Client: The target is a glycosyltransferase, and the sequence may be only one domain of it.
Target sequence: MKYTIFSIDYSRLHYIQKMLPKLEGWEHVRVSTVDGRDIDELREAQAKHPYAVNWDARLGHLGIWYSVLNAIEKAPIVTFEDDALLHEDFQLNFEQRVAELPDDWDFFSLFIPRDSDKMFDERRDGVSRTLTKVYQRYGGVSMMYSENGARKIKALLERDGLTGQYDDTLYMYAKAGELNGYCSKPTWADLVYITGLEKSIVQETDYA
Starting minibinder: MRRFNERERKTVDELEEVRDKAGQEARENGGDDSKDAVLYRNVQHFLDQLVAGRITIEELENIAKAVDIQQ

Co-folded model of the target and the binder:
């Protein structure tokens, strides 16, 4: 599987190094991560992805949006945020989930919060033994995009511009029936988590 | 003082070069909060962790890969 990891600086190397053993045999694809704090990087990204910005965006949210847009040019691809924590059996579980994806899938969220089960409705959203349609906003931590999904996302952004954070936008389009978005059912949420940040790498570096 | 075997020496040499280049760039262009200054400090930290026996050579190799995928 092709993958990329979004990182804007070198403060998260300890998280990334923990991910890499669980991605053994996958193809790392070099994708430019856009740092929203760097005005020149933002301007270059905006020139490459010239969608209208139709919300009062924070620069970091624009940066990650442009990073996602760079990544989906390489679809099919899996993206990871640099604080993603992969399950011990990640690749086995991933293969099992992907085998159940409907042929018309546009994106698959590898992340689902543990407390998201309140919003799940099997009759409304269930699609297979382990998969469901996306049914709430989860956060972006890890996504997989199809080539068709990448094409549809670009077309929707040409229509609407950037109207919110990328993860919220994908879920909004999926809820409206404009993207075919899927994730694991709550009882099958065994792919990607978020590490609790007990100490930042910046604090550890400052001690050196 | 810990001697490095050939496997360790390869990765240590690679990361020392990355560290030294990042340190030069930070001094010339960036200052203490630049990406290069962060890279310098983090690479030095993990080199020190290997010397102290707090991480394995496999972990340091994964640090080198993590640096490479961000460049």
């Amino acid at each position: 599987m092709k993958y990329t990891i979004f990182s804007i600086d070198y403060s998260r190397l300890h998280y990334i190094q923990k991910m890499l053993p669980k991605l053994e045999g996958w193809e790392h694809v070099r994708v430019s991560t856009v740092d929203g704090r760097d005005i020149d990087e933002l301007r270059e990204a905006q020139a490459k992805h010239p969608y209208a910005v139709n919300w009062d965006a924070r620069l970091g949210h624009l940066g990650i949006w442009y990073s996602v847009l760079n990544a989906i040019e390489k679809a099919p691809i899996v993206t990871f945020e640099d604080d993603a924590l992969l399950h011990e059996d990640f690749q086995l579980n991933f293969e099992q989930r992907v085998a159940e994806l409907p042929d018309d899938w546009d994106f698959f969220s590898l992340f689902i919060p543990r407390d998201s089960d309140k919003m799940f409705d099997e009759r409304r959203d269930g699609v297979s033994r382990t998969l469901t349609k996306v049914y709430q906003r989860y956060g972006g931590v890890s996504m997989m995009y199809s080539e068709n999904g990448a094409r549809k996302i670009k077309a929707l952004l040409e229509r609407d511009g950037l109207t919110g954070q990328y993860d919220d936008t994908l879920y909004m389009y999926a809820k409206a029936g404009e993207l075919n978005g899927y994730c694991s059912k709550p009882t099958w949420a065994d792919l990607v988590y978020i590490t609790g940040l007990e100490k930042s790498i910046v604090q550890e570096t400052d001690y050196a | 003082m810990r001697r490095f075997n050939e496997r360790e020496r390869k990765t240590v040499d690679e990361l020392e070069e990355v560290r030294d280049k990042a340190g030069q760039e930070a001094r010339e262009n960036g200052g203490d909060d630049s990406k290069d200054a962060v890279l310098y400090r983090n690479v030095q930290h993990f080199l020190d962790q290997l010397v102290a026996g707090r991480i394995t050579i496999e972990e340091l190799e994964n640090i080198a890969k993590a640096v490479d995928i961000q460049q």
The structures here are modelled, and the effects on binding, however plausible, are computed rather than measured.

The first variant makes two replacements in the binder: methionine in place of Asp36 and phenylalanine in place of Ile63. Asp36, on helix 2, has no steady contact with the target. Ile63, on helix 3, lies against the target's Leu13 and Gln17. What happens?

Consultant: The variant scores above the starting design and becomes the best design so far. Met36 now rests on the target's Tyr10, and Phe63 keeps its predecessor's two partners. A likely reason is that both replacements add nonpolar surface beside a largely nonpolar patch, but they come together, so neither can take the credit. Nearby, the binder's Asn62 loses its contacts with the target's Gln17 and Leu20, keeping only Pro21.

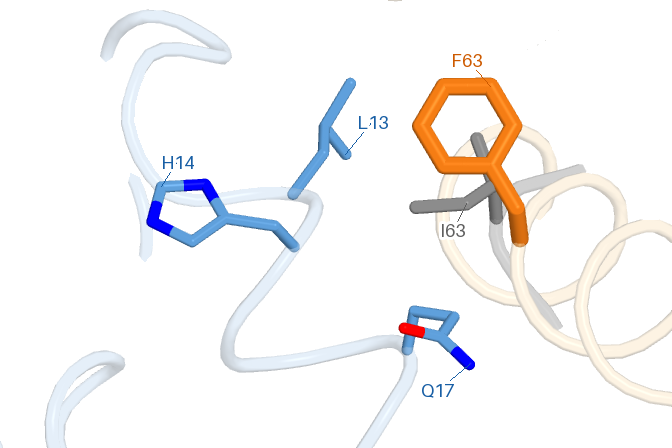
Phenylalanine (orange) in place of the binder's Ile63 (gray), with the target's Leu13, His14 and Gln17 in blue. Dashes in these pictures mark polar contacts in a single prediction; the discussion ignores those that don't recur across predictions.

Client: Asn62 is next, with tyrosine in its place. It sits on helix 3 and touches only the target's Pro21. How does that single replacement do?

Consultant: Its predicted effect is positive, so tyrosine stays. Tyr62 reaches the target's Leu20, Pro21 and Glu24, and hydrogen-bonds to Glu24. The probable advantage is a side chain with two uses: a broad ring for the nonpolar neighbours and a hydroxyl for the acidic one.

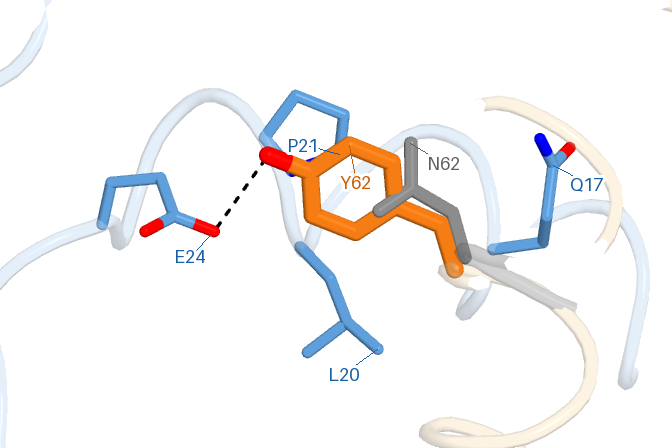
Tyrosine in place of the binder's Asn62, with the target's Gln17, Leu20, Pro21 and Glu24.

Client: Now valine in place of Gln70, near the end of helix 3. Gln70 hydrogen-bonds to the target's Ser7 and also lies against Tyr10, Leu13 and Ile16. Does valine serve there?

Consultant: Not in this background: the variant scores far below the best design so far, which stays unchanged. The model no longer settles on a binding arrangement it trusts, so there are no new contacts to read. Valine cannot replace the side-chain hydrogen bond to Ser7, which may be part of the problem, though that alone hardly accounts for so large a drop.

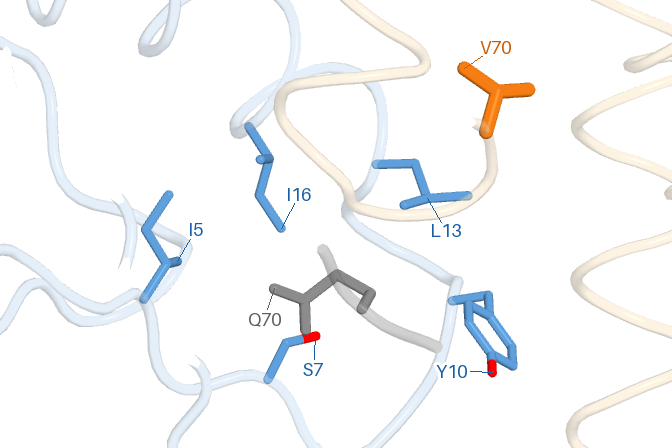
Valine in place of the binder's Gln70, the variant laid onto the earlier design's pose, with the target's Ile5, Ser7, Tyr10, Leu13 and Ile16.

Client: The next variant pairs valine in place of Met36 with histidine in place of Ile69. Met36 covers the target's Tyr10; Ile69, on helix 3, sits against the target's Leu20 and His28. What does the pair do?

Consultant: The predicted effect is strongly negative, and the pair is dropped. Val36 has no steady contact with the target, perhaps because it is shorter than methionine. His69 keeps Leu20 and His28 and even gains a hydrogen bond to the target's Tyr3, so a new polar contact does not rescue the variant. Which replacement does more of the damage can't be told from this pair.

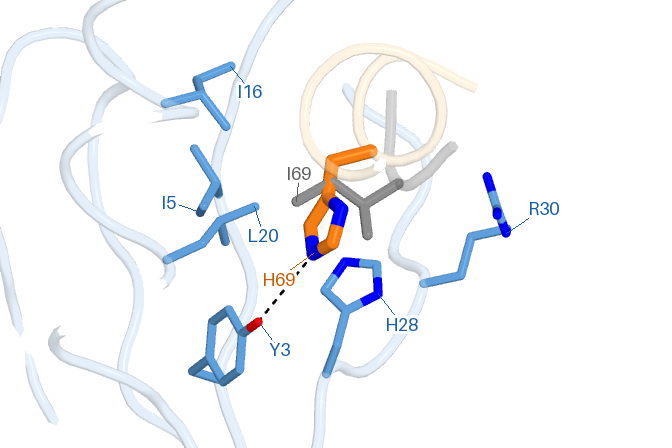
Histidine in place of the binder's Ile69, with the target's Tyr3, Ile5, Ile16, Leu20, His28 and Arg30.

Client: Then glutamine in place of Phe46 and glutamate in place of Asp68. Phe46, on helix 2, lies against the target's His14 and Gln17. Asp68, on helix 3, forms a salt bridge with the target's Arg30, and its backbone hydrogen-bonds to the same residue. Where does this variant land?

Consultant: Level with the best design so far, which is kept. Gln46 exchanges the ring's contacts for a hydrogen bond to the target's Gln17. Glu68 keeps the backbone hydrogen bond to Arg30, but the salt bridge is no longer seen. The losses and gains seem to balance, as far as the model can tell.

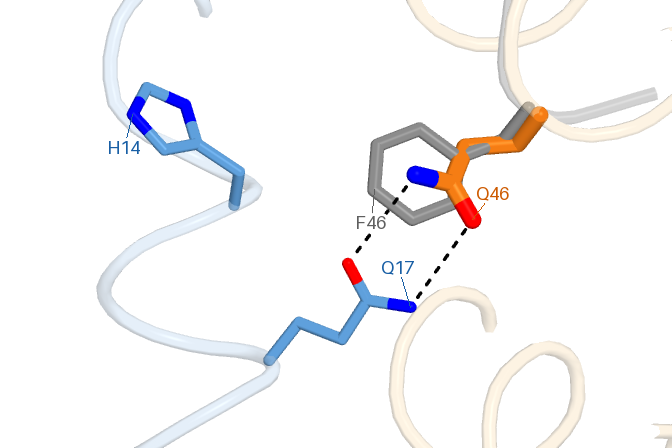
Glutamine in place of the binder's Phe46, with the target's His14 and Gln17.

Client: What if glutamine in place of Phe46 is made alone, with Asp68 left as it is?

Consultant: Again there is no clear change, and the best design so far stands. Gln46 makes the same hydrogen bond to the target's Gln17. Elsewhere, the side chains of the binder's Lys35 and Asn42 lose their hydrogen bonds to the target's backbone at Ile8 and Tyr10. A polar side chain is apparently tolerated here because its neighbour Gln17 is polar too.

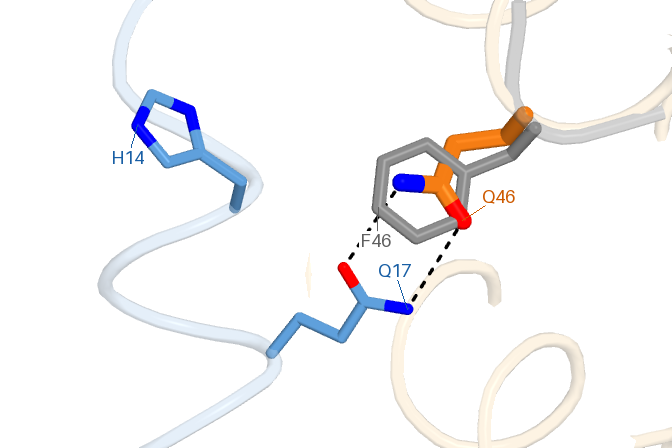
Glutamine alone in place of the binder's Phe46, with the target's His14 and Gln17.

Client: Consider valine in place of Asn42 together with methionine in place of Val67. Asn42, on helix 2, uses its side chain to hydrogen-bond to the backbone of the target's Tyr10. Val67, on helix 3, sits against the target's Leu13. How does this variant compare?

Consultant: It scores far below, and neither replacement is carried forward. No trustworthy arrangement emerges at the interface. Valine has no polar group to replace asparagine's hydrogen bond, a plausible contributor, but methionine at position 67 arrives at the same time and may matter as much.

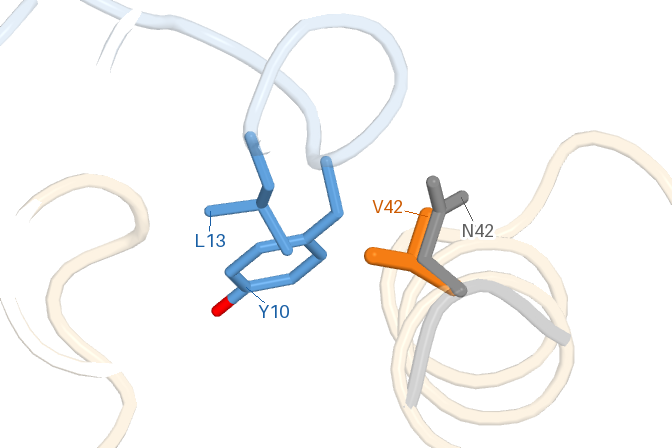
Valine in place of the binder's Asn42, the variant laid onto the earlier design's pose, with the target's Tyr10 and Leu13.

Client: Position 42 comes up again, with leucine in place of Asn42, alongside tryptophan in place of Tyr62. Tyr62 holds the target's Leu20, Pro21 and Glu24, with its hydrogen bond to Glu24. Is this pair any different?

Consultant: The predicted effect is negative, though less severely so, and the best design so far remains. Leu42 finds the target's Ser11 and Leu13, while Trp62 still touches all three of tyrosine's partners. What disappears is a hydrogen bond at each position, and the added nonpolar surface does not seem to make up for them. The two effects can't be separated.

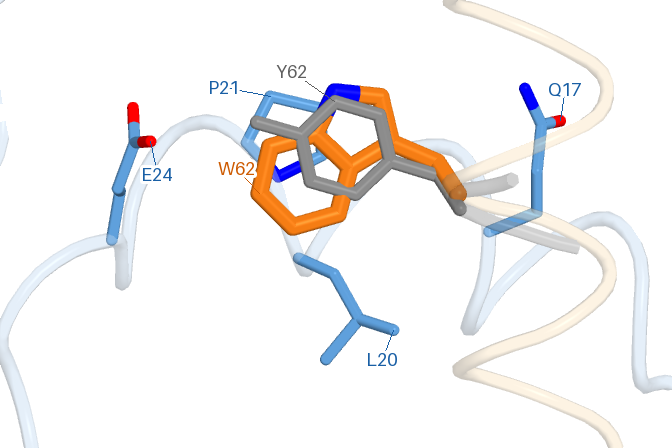
Tryptophan in place of the binder's Tyr62, with the target's Gln17, Leu20, Pro21 and Glu24.

Client: Next, tryptophan in place of Phe46 and asparagine in place of Ile69. Phe46 touches the target's His14 and Gln17, and Ile69 touches Leu20 and His28. What is the result?

Consultant: A large drop, so both are set aside. The model gives no dependable placement for either new side chain. Asparagine is smaller and more polar than isoleucine, a poor match for Leu20, but the larger ring at position 46 could also be at fault.

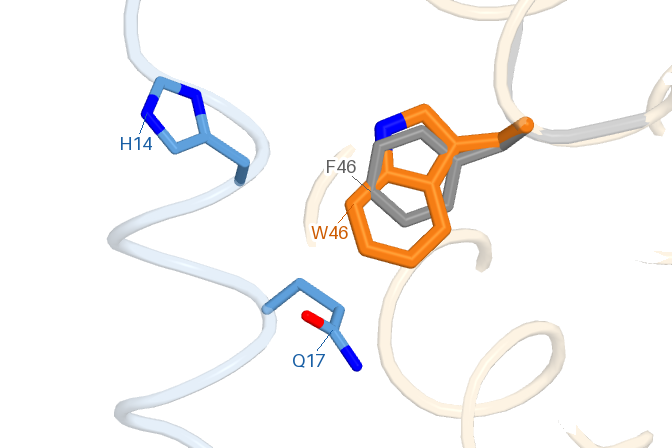
Tryptophan in place of the binder's Phe46, the variant laid onto the earlier design's pose, with the target's His14 and Gln17.

Client: Proline in place of Asp32 is a different kind of replacement. Asp32 is in a loop and makes no steady contact with the target. Does it matter?

Consultant: Hardly, by these predictions: the variant scores about the same, and Asp32 is retained. Pro32 makes no steady contact either, which fits a position away from the interface.

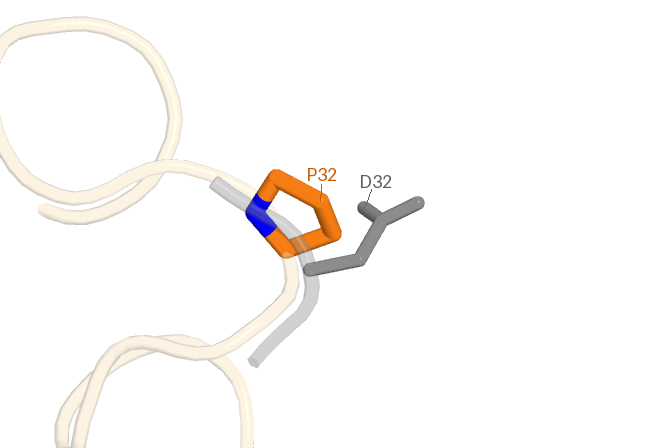
Proline in place of the binder's Asp32, where no target residue is close enough to be drawn.

Client: Glutamine in place of Phe46 returns, now with glycine in place of Ala37. Ala37, on helix 2, has no steady contact with the target, and Phe46 still lies against His14 and Gln17. Does the combination shift anything?

Consultant: It scores neither clearly above nor clearly below, so the best design so far is unchanged. Gln46 hydrogen-bonds to the target's Gln17 as before, and Gly37 touches nothing on the target. Glycine often loosens a helix, but no cost shows here.

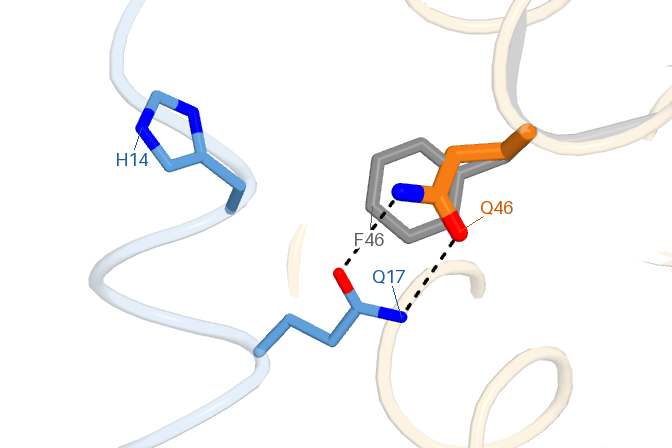
Glutamine in place of the binder's Phe46, from the variant that also carries glycine in place of Ala37, with the target's His14 and Gln17.

Client: Now isoleucine in place of Gln70, with glutamine in place of Arg9. Arg9, on helix 1, has no steady contact with the target. Gln70 has its hydrogen bond to Ser7 and its contacts with Tyr10, Leu13 and Ile16. How does isoleucine fare?

Consultant: The predicted effect is strongly negative, and the variant goes no further. Confidence in the binding arrangement is lost. Like valine, isoleucine cannot hydrogen-bond to Ser7 through its side chain. That may contribute, although the replacement of Arg9 clouds the comparison.

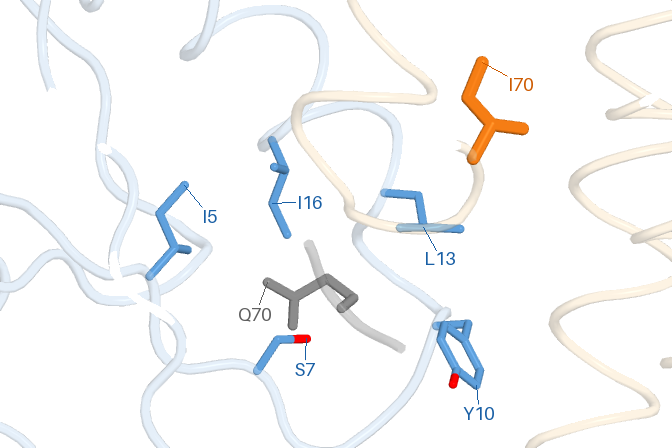
Isoleucine in place of the binder's Gln70, the variant laid onto the earlier design's pose, with the target's Ile5, Ser7, Tyr10, Leu13 and Ile16.

Client: What about valine in place of Gln70 once more, this time with glutamate in place of Asp68? Asp68 has its salt bridge and backbone hydrogen bond to the target's Arg30.

Consultant: This variant scores above the best design so far and takes its place. Val70 lies against the target's Ser7, Tyr10 and Leu13, a sensible setting for a small nonpolar side chain. Glu68 keeps only the backbone hydrogen bond to Arg30. Valine alone failed badly, so the gain belongs to the pair, and the contacts don't explain why glutamate makes the difference.

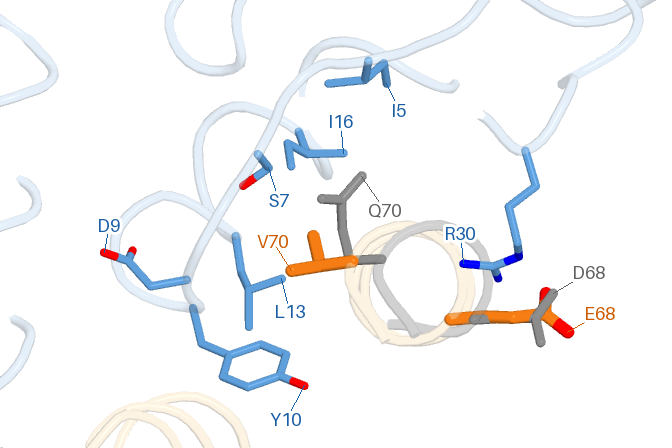
Valine in place of the binder's Gln70 and glutamate in place of Asp68, with the target's Ile5, Ser7, Asp9, Tyr10, Leu13, Ile16 and Arg30.

Client: On that new background, tyrosine replaces Glu59 and phenylalanine replaces Tyr62. Glu59, on helix 3, hydrogen-bonds to the target's Gln17 through its backbone; Tyr62 has its contacts with Leu20, Pro21 and Glu24. What follows?

Consultant: The variant scores below, and both original residues stay. Phe62 touches Gln17 as well as tyrosine's three partners, yet it has no hydroxyl, so the hydrogen bond to Glu24 is gone. Tyr59 lies against Gln17 without the backbone hydrogen bond. Lost polar contacts are a reasonable suspect, with the blame shared between the two positions.

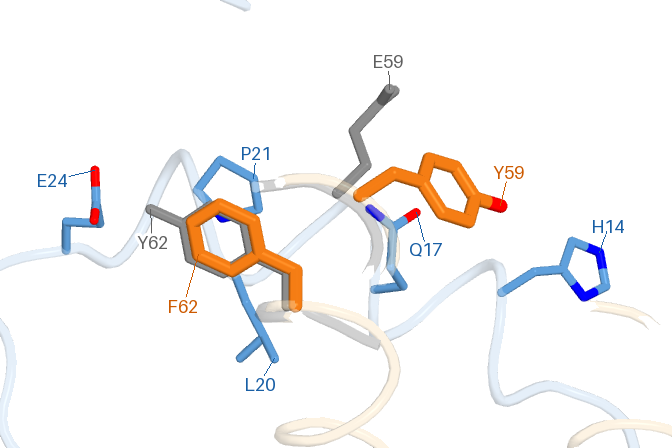
Phenylalanine in place of the binder's Tyr62 and tyrosine in place of Glu59, with the target's His14, Gln17, Leu20, Pro21 and Glu24.

Client: And glutamine in place of Ile69 with asparagine in place of Val70? Ile69 sits against the target's Ile5, Leu20 and His28 and hydrogen-bonds to Arg30 through its backbone. Val70 covers Ser7, Tyr10 and Leu13.

Consultant: The predicted effect is negative, and large. The binder shifts on the target, and neither Gln69 nor Asn70 makes a steady contact. Two polar side chains replacing two nonpolar ones probably weaken the grip of this end of helix 3, though their separate shares are unknown.

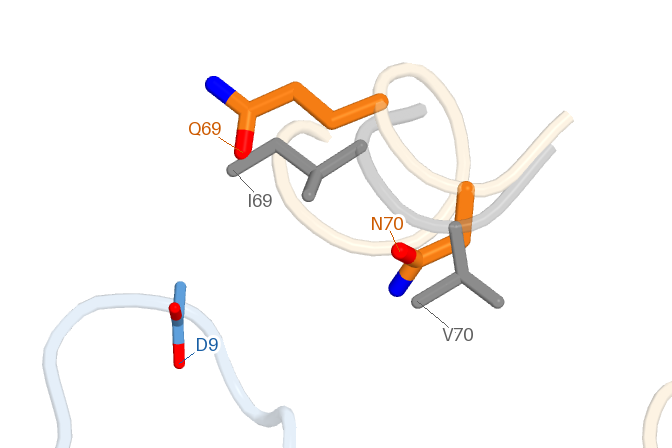
Asparagine in place of the binder's Val70 and glutamine in place of Ile69, the old binder laid onto the new pose, with the target's Asp9.

Client: Which design is the overall best, then?

Consultant: The one that pairs Glu68 with Val70. It also carries Met36, Tyr62 and Phe63, and it scores far above the starting design.
Best design: MRRFNERERKTVDELEEVRDKAGQEARENGGDDSKMAVLYRNVQHFLDQLVAGRITIEELEYFAKAVEIVQ

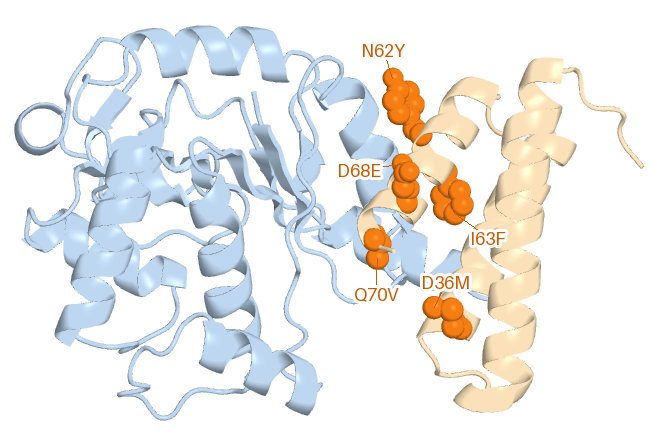
The whole final complex, with the target in pale blue, the binder in pale orange and the side chains that differ from the start as orange spheres.

Client: What does this target want from a binder?

Consultant: The predictions favor two binder helices covering a mostly nonpolar patch with polar edges. On helix 3, position 69 appears to need a nonpolar side chain: histidine, asparagine and glutamine all accompany large drops, though always beside a second replacement. Position 62 favors tyrosine, which combines a ring for the target's Leu20 and Pro21 with a hydrogen bond to Glu24; tryptophan and phenylalanine, each tried with another replacement, lose that bond and score lower. Phe63 suits Leu13 and Gln17, but its gain is shared with Met36.

Position 70 depends on its surroundings. Valine is favored with Glu68 and fails with Asp68, so the two are best treated as a unit.

On helix 2, a long nonpolar side chain at position 36 can cover the target's Tyr10, and Asn42 is worth keeping for its hydrogen bond to that residue's backbone, since both nonpolar substitutes came in losing pairs. Lys35 suits the acidic Asp35, with which it forms a salt bridge, though no replacement tests it. Position 46 accepts phenylalanine or glutamine about equally, while tryptophan remains doubtful.

What to avoid, then, is polarity at position 69, the loss of hydrogen bonds at positions 42 and 62, and a change at position 70 made without regard to position 68.